Editing an antibody Fv against an SCP2 sterol-binding domain

The surface this antibody covered was a mostly helical patch on an SCP2 sterol-binding domain-containing protein from Myxococcota, rich in methionine and other hydrophobic residues, with a few charged side chains among them. All structures and binding outcomes here were computed, and none was measured.

Target sequence: MSTPAEIFEKIAAKAAENPSEAHAVDAIFQFDITGDDGGTFVLNMKSDNGGNFLSREPNPNAVATITVDGADWSAMVAGELDPMQAFMGGKIKIDGDMTAAMKLPGLMKLAQ

Starting Fv: VH: EVQLVESGGGLVQPGGSLRLSCAASGFTFSSYFMNWVRQAPGKGLEWVSYISDSGGVTYYADSVKGRFTISRDNAKNSLYLQMNSLRAEDTAVYYCARLYSKYKGGISFDHWGQGTLVTVSS VL: DIQLTQSPSSLSASVGDRVTITCQASQDINKYLNWYQQKPGKAPKLLIYDATSLETGVPSRFSGSGSGTDFTFTISSLQPEDIATYYCQQSGLFPPFTFGGGTKVEIK

Modelled complex:
Amino acid sequence: MSTPAEIFEKIAAKAAENPSEAHAVDAIFQFDITGDDGGTFVLNMKSDNGGNFLSREPNPNAVATITVDGADWSAMVAGELDPMQAFMGGKIKIDGDMTAAMKLPGLMKLAQ
Amino acid sequence: EVQLVESGGGLVQPGGSLRLSCAASGFTFSSYFMNWVRQAPGKGLEWVSYISDSGGVTYYADSVKGRFTISRDNAKNSLYLQMNSLRAEDTAVYYCARLYSKYKGGISFDHWGQGTLVTVSS
Amino acid sequence: DIQLTQSPSSLSASVGDRVTITCQASQDINKYLNWYQQKPGKAPKLLIYDATSLETGVPSRFSGSGSGTDFTFTISSLQPEDIATYYCQQSGLFPPFTFGGGTKVEIK
């Protein structure tokens, strides 16, 4: 039910409430959300980031770009779609640093 | 050139504690996720835990969750496993392993140490 | 959790024989399967990653095939130095990184 923007704004709000958990991720991720209400969302969870956790501008310093449909993203954040199953089924496409994407469950925890 | 050397194994009673170390050399340790994998005598391999490059993200197998703590000191090129509340089923050779992934690939453990034996017995 | 079933648990073959080991996943794991070799008393060594890709320095007699749930590891011509236990491993980006039970290969 939540739009992708609403979900990313919740993640950013939670990061602002507890920066130490966000900074444990210590990476910049770009999300290219496909489907209705999609678009570009950039989460800056770098340990030296003091403020702005969410941007809509593409970021060349993102360690990875994650492409996923908005419905699948929402289902994963809600705990309704297992991220391992989504990845194995090709619902999550990753370009860039593949090992950095192992930090994604930590990002999803922030939205929960 | 990549070297991983485990230490700290030994004989310990059930309920005891032990701390394993893995000394890394020949690569930029702080750039790699690191793992512990164990092998009970005469048995197969079991993944135990990993830790992210910066140390901020950790995961544990269900069999050890709450009892074991993985950590690292990037200034000392060292990986650690603190093992508490040890049980007989924790008896194994413990390997540290470097995690690597090729572009658009999954993970692999491309370098392993020689292992250190932990025996949990009364 | 993903379970990996290797078959057979052990085998004996002659030098020069073609050896085939299978690994079956409890669910679709795409291409994300590795094969390791472990010689007696030694640490495991990565041979094959992403189901089919040969690690640098690994002899070409080793190969892997399959995707989804059914994977095969092949030694095209068994050599004496190939005596080892072979393990498959789920290699997706998310734990647990489950191993198969192993296949012990011996020379008869």

Numbering runs sequentially along each chain, without an antibody numbering scheme. Antibody residues are labelled heavy or light, and the rest belong to the target. Initially the light chain lay over Met84, Phe87 and Met88, while the heavy chain covered Thr99, Met102 and Lys103, with a salt bridge from heavy Asp53 to Lys103. Each candidate was made from the best design so far, called the baseline, and compared with it.

The first candidate, heavy F33H with light Q27Y, was predicted to improve binding. In CDR-H1, heavy Phe33 had rested against Thr99, Met102 and Lys103. The smaller, polar histidine concentrated on Thr99 and hydrogen-bonded to it. In CDR-L1, light Tyr27 leaned on Gln85 where the glutamine had made a hydrogen bond. Nearby, heavy Tyr59 replaced heavy Tyr50 as the partner of the Met102 backbone, and heavy Ile107 settled against Met102. Pairing the threonine hydroxyl may have helped, but neither edit was tested alone. Both entered the baseline.

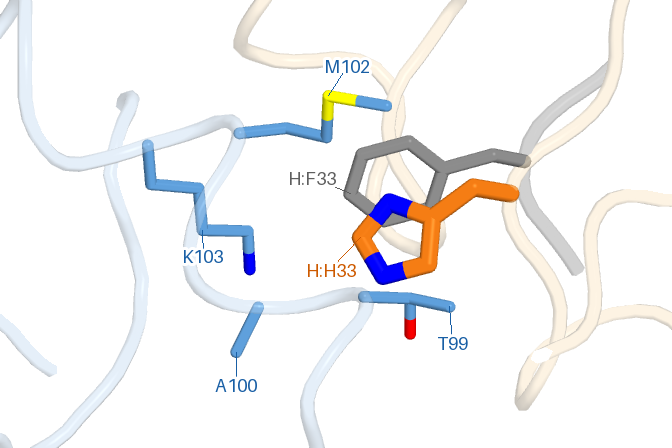
Heavy F33H beside Thr99, Met102 and Lys103, with the old side chain in gray, the new one in orange and target residues in blue. The close-ups each come from a single predicted structure, whose polar contacts are dashed; the text goes by what most predictions agree on, which may be fewer bonds.

Light N30W was expected to be a much weaker binder. Light Asn30, in CDR-L1, had touched Met88 and hydrogen-bonded to its backbone, and with tryptophan there the antibody could not be placed reliably. A large indole probably could not reproduce the close approach of a small amide to the main chain. The asparagine stayed.

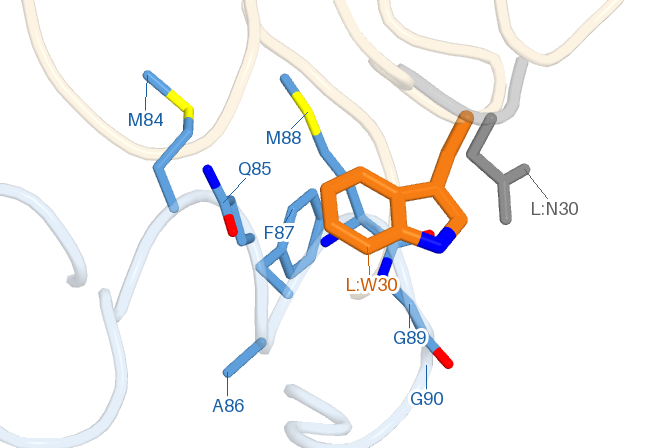
Light N30W overlaid on the baseline pose, near Phe87, Met88 and Gly89.

Heavy G105W was predicted to destabilize the complex severely. This CDR-H3 glycine had only grazed Met98, and the tryptophan version had no dependable binding orientation. So faint a contact hardly explained the loss. There may have been no room for a ring, or the loop may have needed the backbone freedom of glycine.

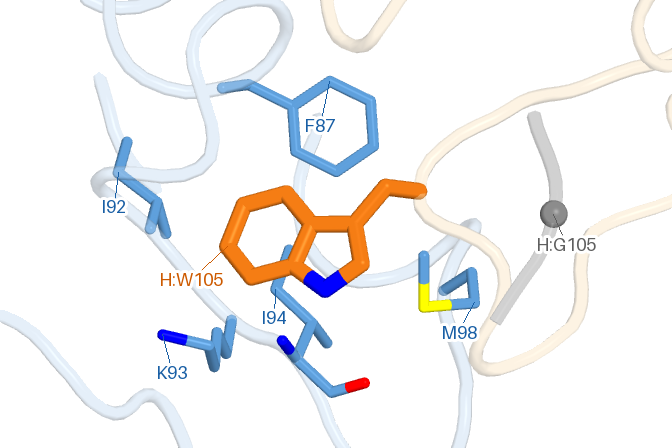
Heavy G105W overlaid on the baseline pose, near Phe87, Ile94 and Met98.

With heavy Y50F, predicted binding was essentially unchanged. Both rings lay against Met102 from CDR-H2. The tyrosine had already given up its hydrogen bond to the target in this baseline, so removing its hydroxyl apparently cost little. The edit was not carried forward.

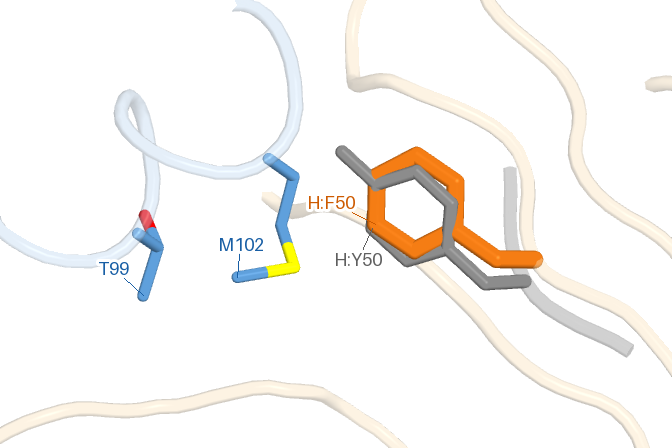
Heavy Y50F next to Thr99 and Met102.

Next came heavy I107S with light Q90L, a pair predicted to impair binding badly. Heavy Ile107 in CDR-H3 had covered Thr99 and Met102, whereas light Gln90 in CDR-L3 only brushed Met84 and Met88. No convincing complex emerged. Serine would have removed hydrophobic cover, and leucine could have disturbed the loop support that glutamine often provides here, but the two effects could not be separated.

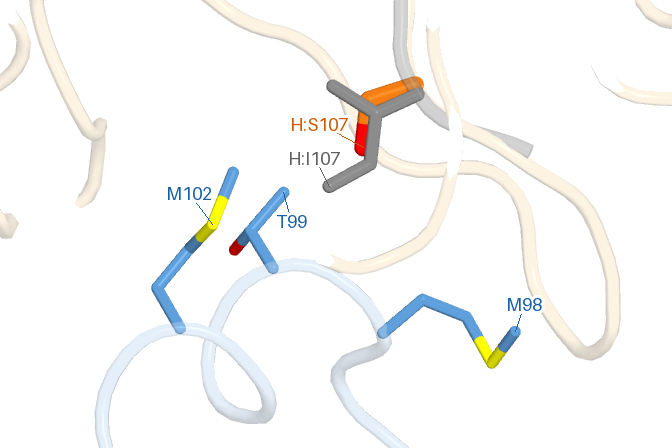
Heavy I107S overlaid on the baseline pose, with Met98, Thr99 and Met102.

The candidate carrying heavy V57F and light N30M/L93D was expected to be a far weaker binder, and its placement was uncertain. Light Leu93, in CDR-L3, had sat among Phe87, Ile94, Met98 and Ala101, an oily site where burying an aspartate should be costly. Methionine also removed the light Asn30 amide that bonded to Met88, and phenylalanine added bulk at heavy Val57, a CDR-H2 residue on the rim. Any of these could have contributed.

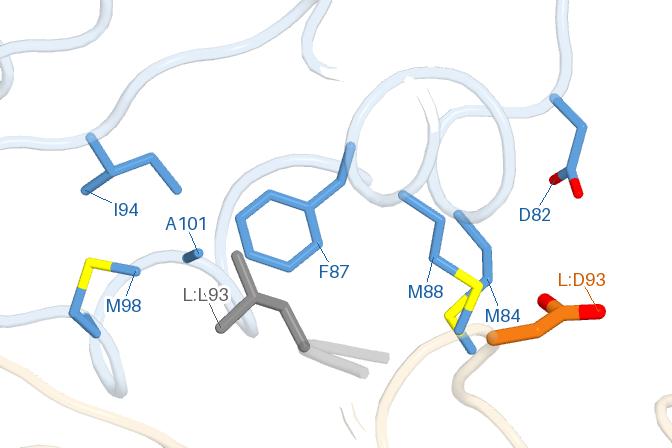
Light L93D overlaid on the baseline pose, among Phe87, Ile94, Met98 and Ala101.

Combining heavy Y50M with light Y32S was predicted to destabilize the complex greatly. Heavy Tyr50 had rested on Met102, and light Tyr32 in CDR-L1 on Phe87 and Met88. Without the two rings, no trustworthy arrangement was found. Aromatic faces suit methionine and phenylalanine well, and serine in particular could not cover the same area, although the share of each edit remained unknown.

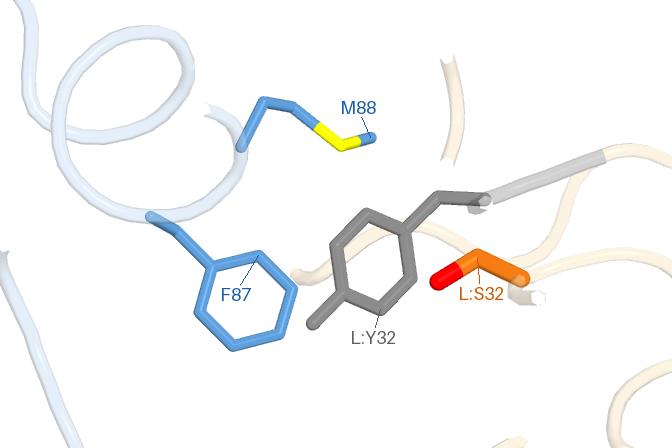
Light Y32S beside Phe87 and Met88.

Heavy S52G made no appreciable difference to predicted binding. The CDR-H2 serine had been at the fringe of Lys103, and glycine made no lasting contact at all. The hydroxyl seemed to add little, and the baseline was kept.

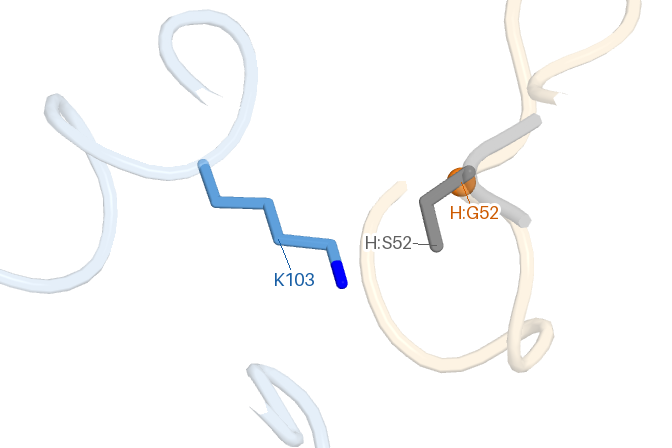
Heavy S52G near Lys103.

Heavy I107T together with light L93F/P95Y was predicted to impair binding sharply. Threonine kept the branching of heavy Ile107 but offered less hydrocarbon to Thr99 and Met102. In CDR-L3, phenylalanine enlarged the residue facing Phe87, Ile94, Met98 and Ala101, while tyrosine replaced a proline just within reach of Met84 and Met102. The model gave no reliable pose, and this candidate alone could not show which edit was responsible.

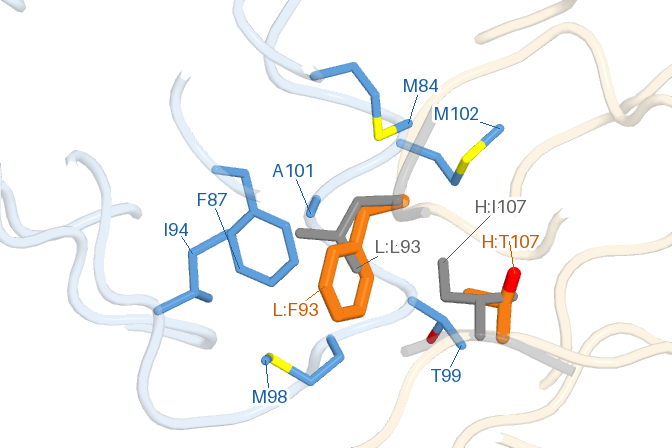
Light L93F and heavy I107T with Phe87, Ile94, Met98, Thr99 and Met102.

Heavy V57I was expected to be a stronger binder. Valine had only skimmed Ala24, Val25, Met102 and Lys103, while isoleucine, one carbon larger, made proper contact with Ala24 and Val25. It probably filled a small hydrophobic gap at the rim. The gain came even though light Tyr27 eased away from Gln85 and light Asn30 lost its packing against Met88. This became the baseline.

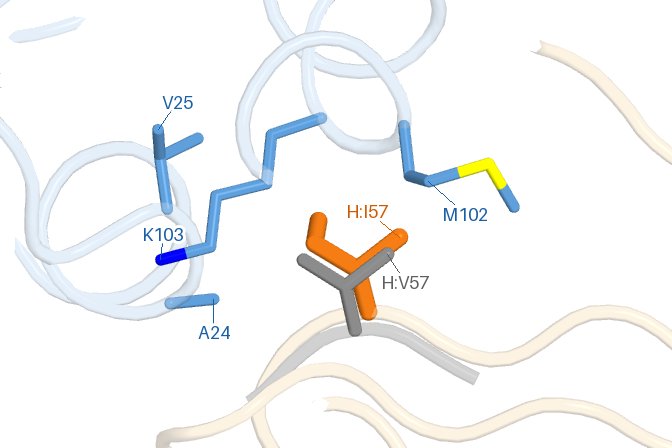
Heavy V57I facing Ala24, Val25, Met102 and Lys103.

For heavy Y59R with light L93F/F94V, the prediction was a strongly destabilized complex, with no well-defined orientation. Heavy Tyr59 in CDR-H2 had both lain against Met102 and bonded to its backbone. Light Phe94 in CDR-L3 had spanned Pro83, Met84, Met102 and Pro105. A flexible, charged arginine and a short valine seemed poor substitutes for those rings, though the simultaneous enlargement of light Leu93 kept the cause open.

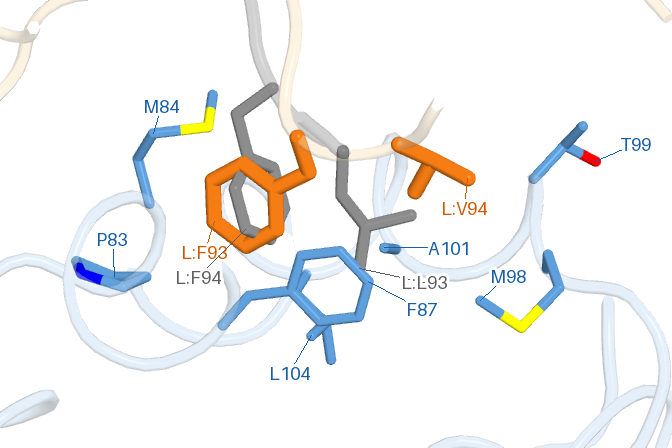
Light L93F/F94V near Pro83, Met84, Phe87, Met98 and Leu104.

Heavy S52R/S54A with light Y27N was expected to be a considerably weaker binder, and could not be positioned with confidence. Heavy Ser54 in CDR-H2 had touched Asp26, while heavy Ser52 and light Tyr27 made only glancing contacts. Since glycine had been tolerated at heavy 52, crowding or repulsion from an arginine beside Lys103 was more plausible than loss of that serine. Alanine also removed a hydroxyl near Asp26. Neither explanation was tested separately.

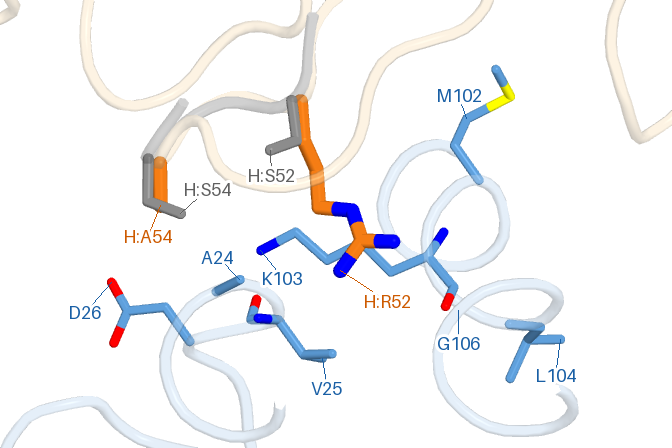
Heavy S52R/S54A overlaid on the baseline pose, near Val25, Asp26 and Lys103.

A large loss of binding was predicted for heavy Y59L with light G92N/F94D. Leucine could not supply the side-chain hydrogen bond from heavy Tyr59 to the Met102 backbone, and aspartate put a charge where light Phe94 had met prolines and methionines. Asparagine added bulk at a CDR-L3 glycine close to Met84 and Met88. No credible pose resulted. Replacing these same two aromatics had now fared badly twice, though always together and with another edit.

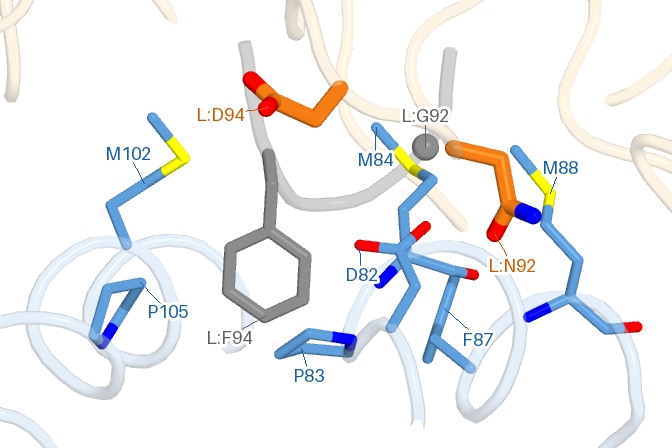
Light G92N/F94D overlaid on the baseline pose, near Pro83, Met84, Met88 and Pro105.

Light Y27S was predicted neither to stabilize nor to destabilize the complex noticeably. The tyrosine had only marginal contact with Met84 and Gln85 by then, and serine had none that persisted, while light Asn30 regained its packing on Met88. The ring looked dispensable, but the edit brought no clear gain and was left out.

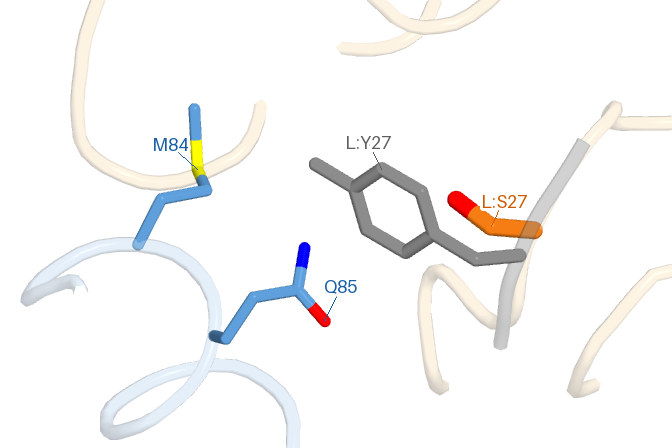
Light Y27S near Met84 and Gln85.

On its own, heavy I107Y was predicted to impair binding severely. Isoleucine had sat against Thr99 in this baseline, and tyrosine left the complex without a reliable pose. Considered with the earlier serine and threonine candidates, this suggested a site that preferred a medium-sized aliphatic group to anything bulkier or more polar.

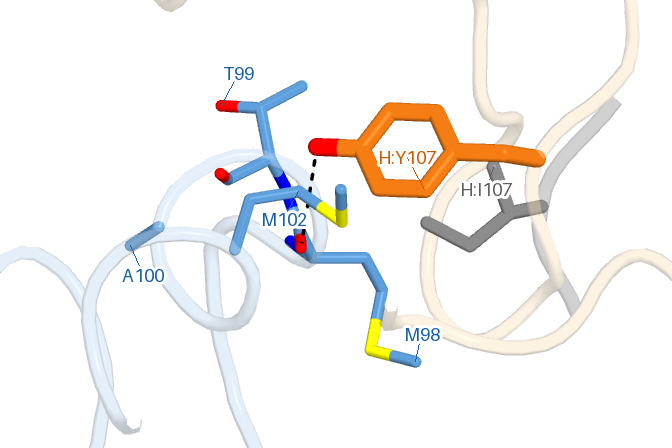
Heavy I107Y overlaid on the baseline pose, beside Met98, Thr99 and Met102.

Light Y27Q/L93F/P95Y was predicted to stabilize the complex. Light Phe93 kept the leucine's contacts with Phe87, Ile94, Met98 and Ala101 and also reached Leu104. Light Tyr95 gave up the proline's contact with Met102 and found no stable partner, and the restored light Gln27 stayed peripheral. Heavy Ile57 gained contact with Lys103, and heavy Ile107 with Met98. Fuller occupation of the hydrophobic site was an attractive explanation, but no edit was isolated, and all three entered the baseline. The earlier loss with light L93F/P95Y now pointed toward heavy I107T, although the backgrounds also differed at heavy 57 and light 27.

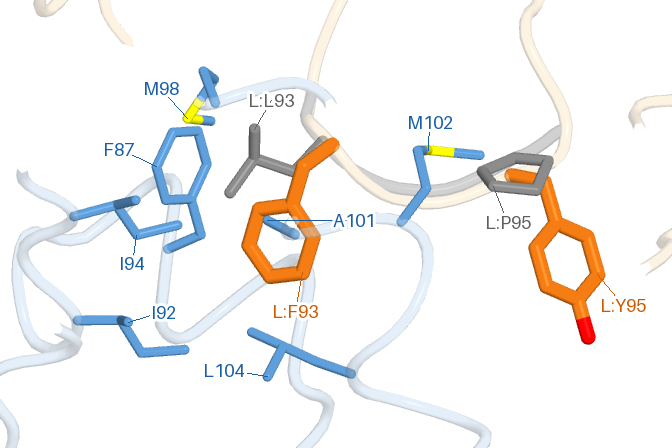
Light L93F/P95Y with Phe87, Ile94, Met98, Ala101, Met102 and Leu104.

Heavy S54N/G56M/I107S was expected to be a much weaker binder, with no dependable placement. Heavy Ile107 had been lying across Met98, Thr99 and Met102, which serine was too short to cover. The CDR-H2 edits enlarged the serine touching Asp26 and a glycine grazing Ala24, so they may also have crowded the rim. The baseline stood.

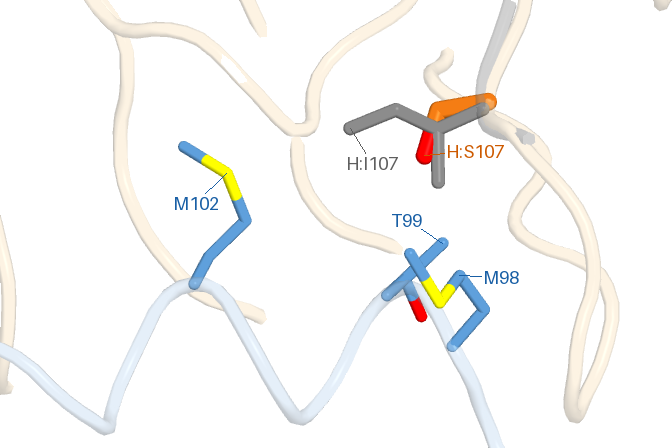
Heavy I107S overlaid on the baseline pose, next to Met98, Thr99 and Met102.

The best design overall carried heavy F33H/V57I and light L93F/P95Y, with light 27 back at its original glutamine. It was expected to be a far stronger binder than the starting Fv, and its interface was modelled with confidence.

Final Fv: VH: EVQLVESGGGLVQPGGSLRLSCAASGFTFSSYHMNWVRQAPGKGLEWVSYISDSGGITYYADSVKGRFTISRDNAKNSLYLQMNSLRAEDTAVYYCARLYSKYKGGISFDHWGQGTLVTVSS VL: DIQLTQSPSSLSASVGDRVTITCQASQDINKYLNWYQQKPGKAPKLLIYDATSLETGVPSRFSGSGSGTDFTFTISSLQPEDIATYYCQQSGFFYPFTFGGGTKVEIK

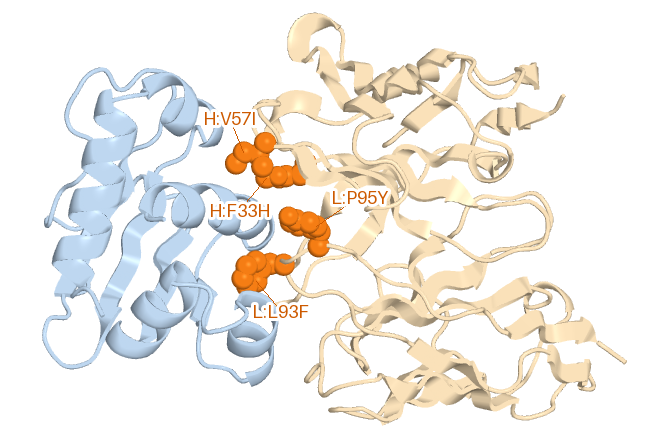
The whole final complex, with the target in pale blue, the antibody in pale orange and side chains that differ from the start as orange spheres.

Taken together, the predictions favored close hydrophobic cover of this target. That meant phenylalanine at light 93 among Phe87, Ile94, Met98, Ala101 and Leu104, isoleucine at heavy 107 across Met98, Thr99 and Met102, and isoleucine at heavy 57 beside Val25. Aromatic rings at light 32, light 94, heavy 50 and heavy 59 covered the methionines, though the evidence for needing each came from combined edits.

The favored polar residues had specific partners: light Asn30 and heavy Tyr59 bonded to the backbones of Met88 and Met102, heavy Asp53 paired with Lys103, and heavy Tyr103 bonded to Asp95. The last two were never varied. Heavy His33 sat against Thr99 and Lys103, without its earlier hydrogen bond in the final model. Light 27 and heavy 52 tolerated smaller residues, and heavy 50 did not need its hydroxyl. The predictions argued most directly against large rings at light 30, heavy 105 and heavy 107, and more tentatively against charges or small polar side chains over the hydrophobic center of the patch.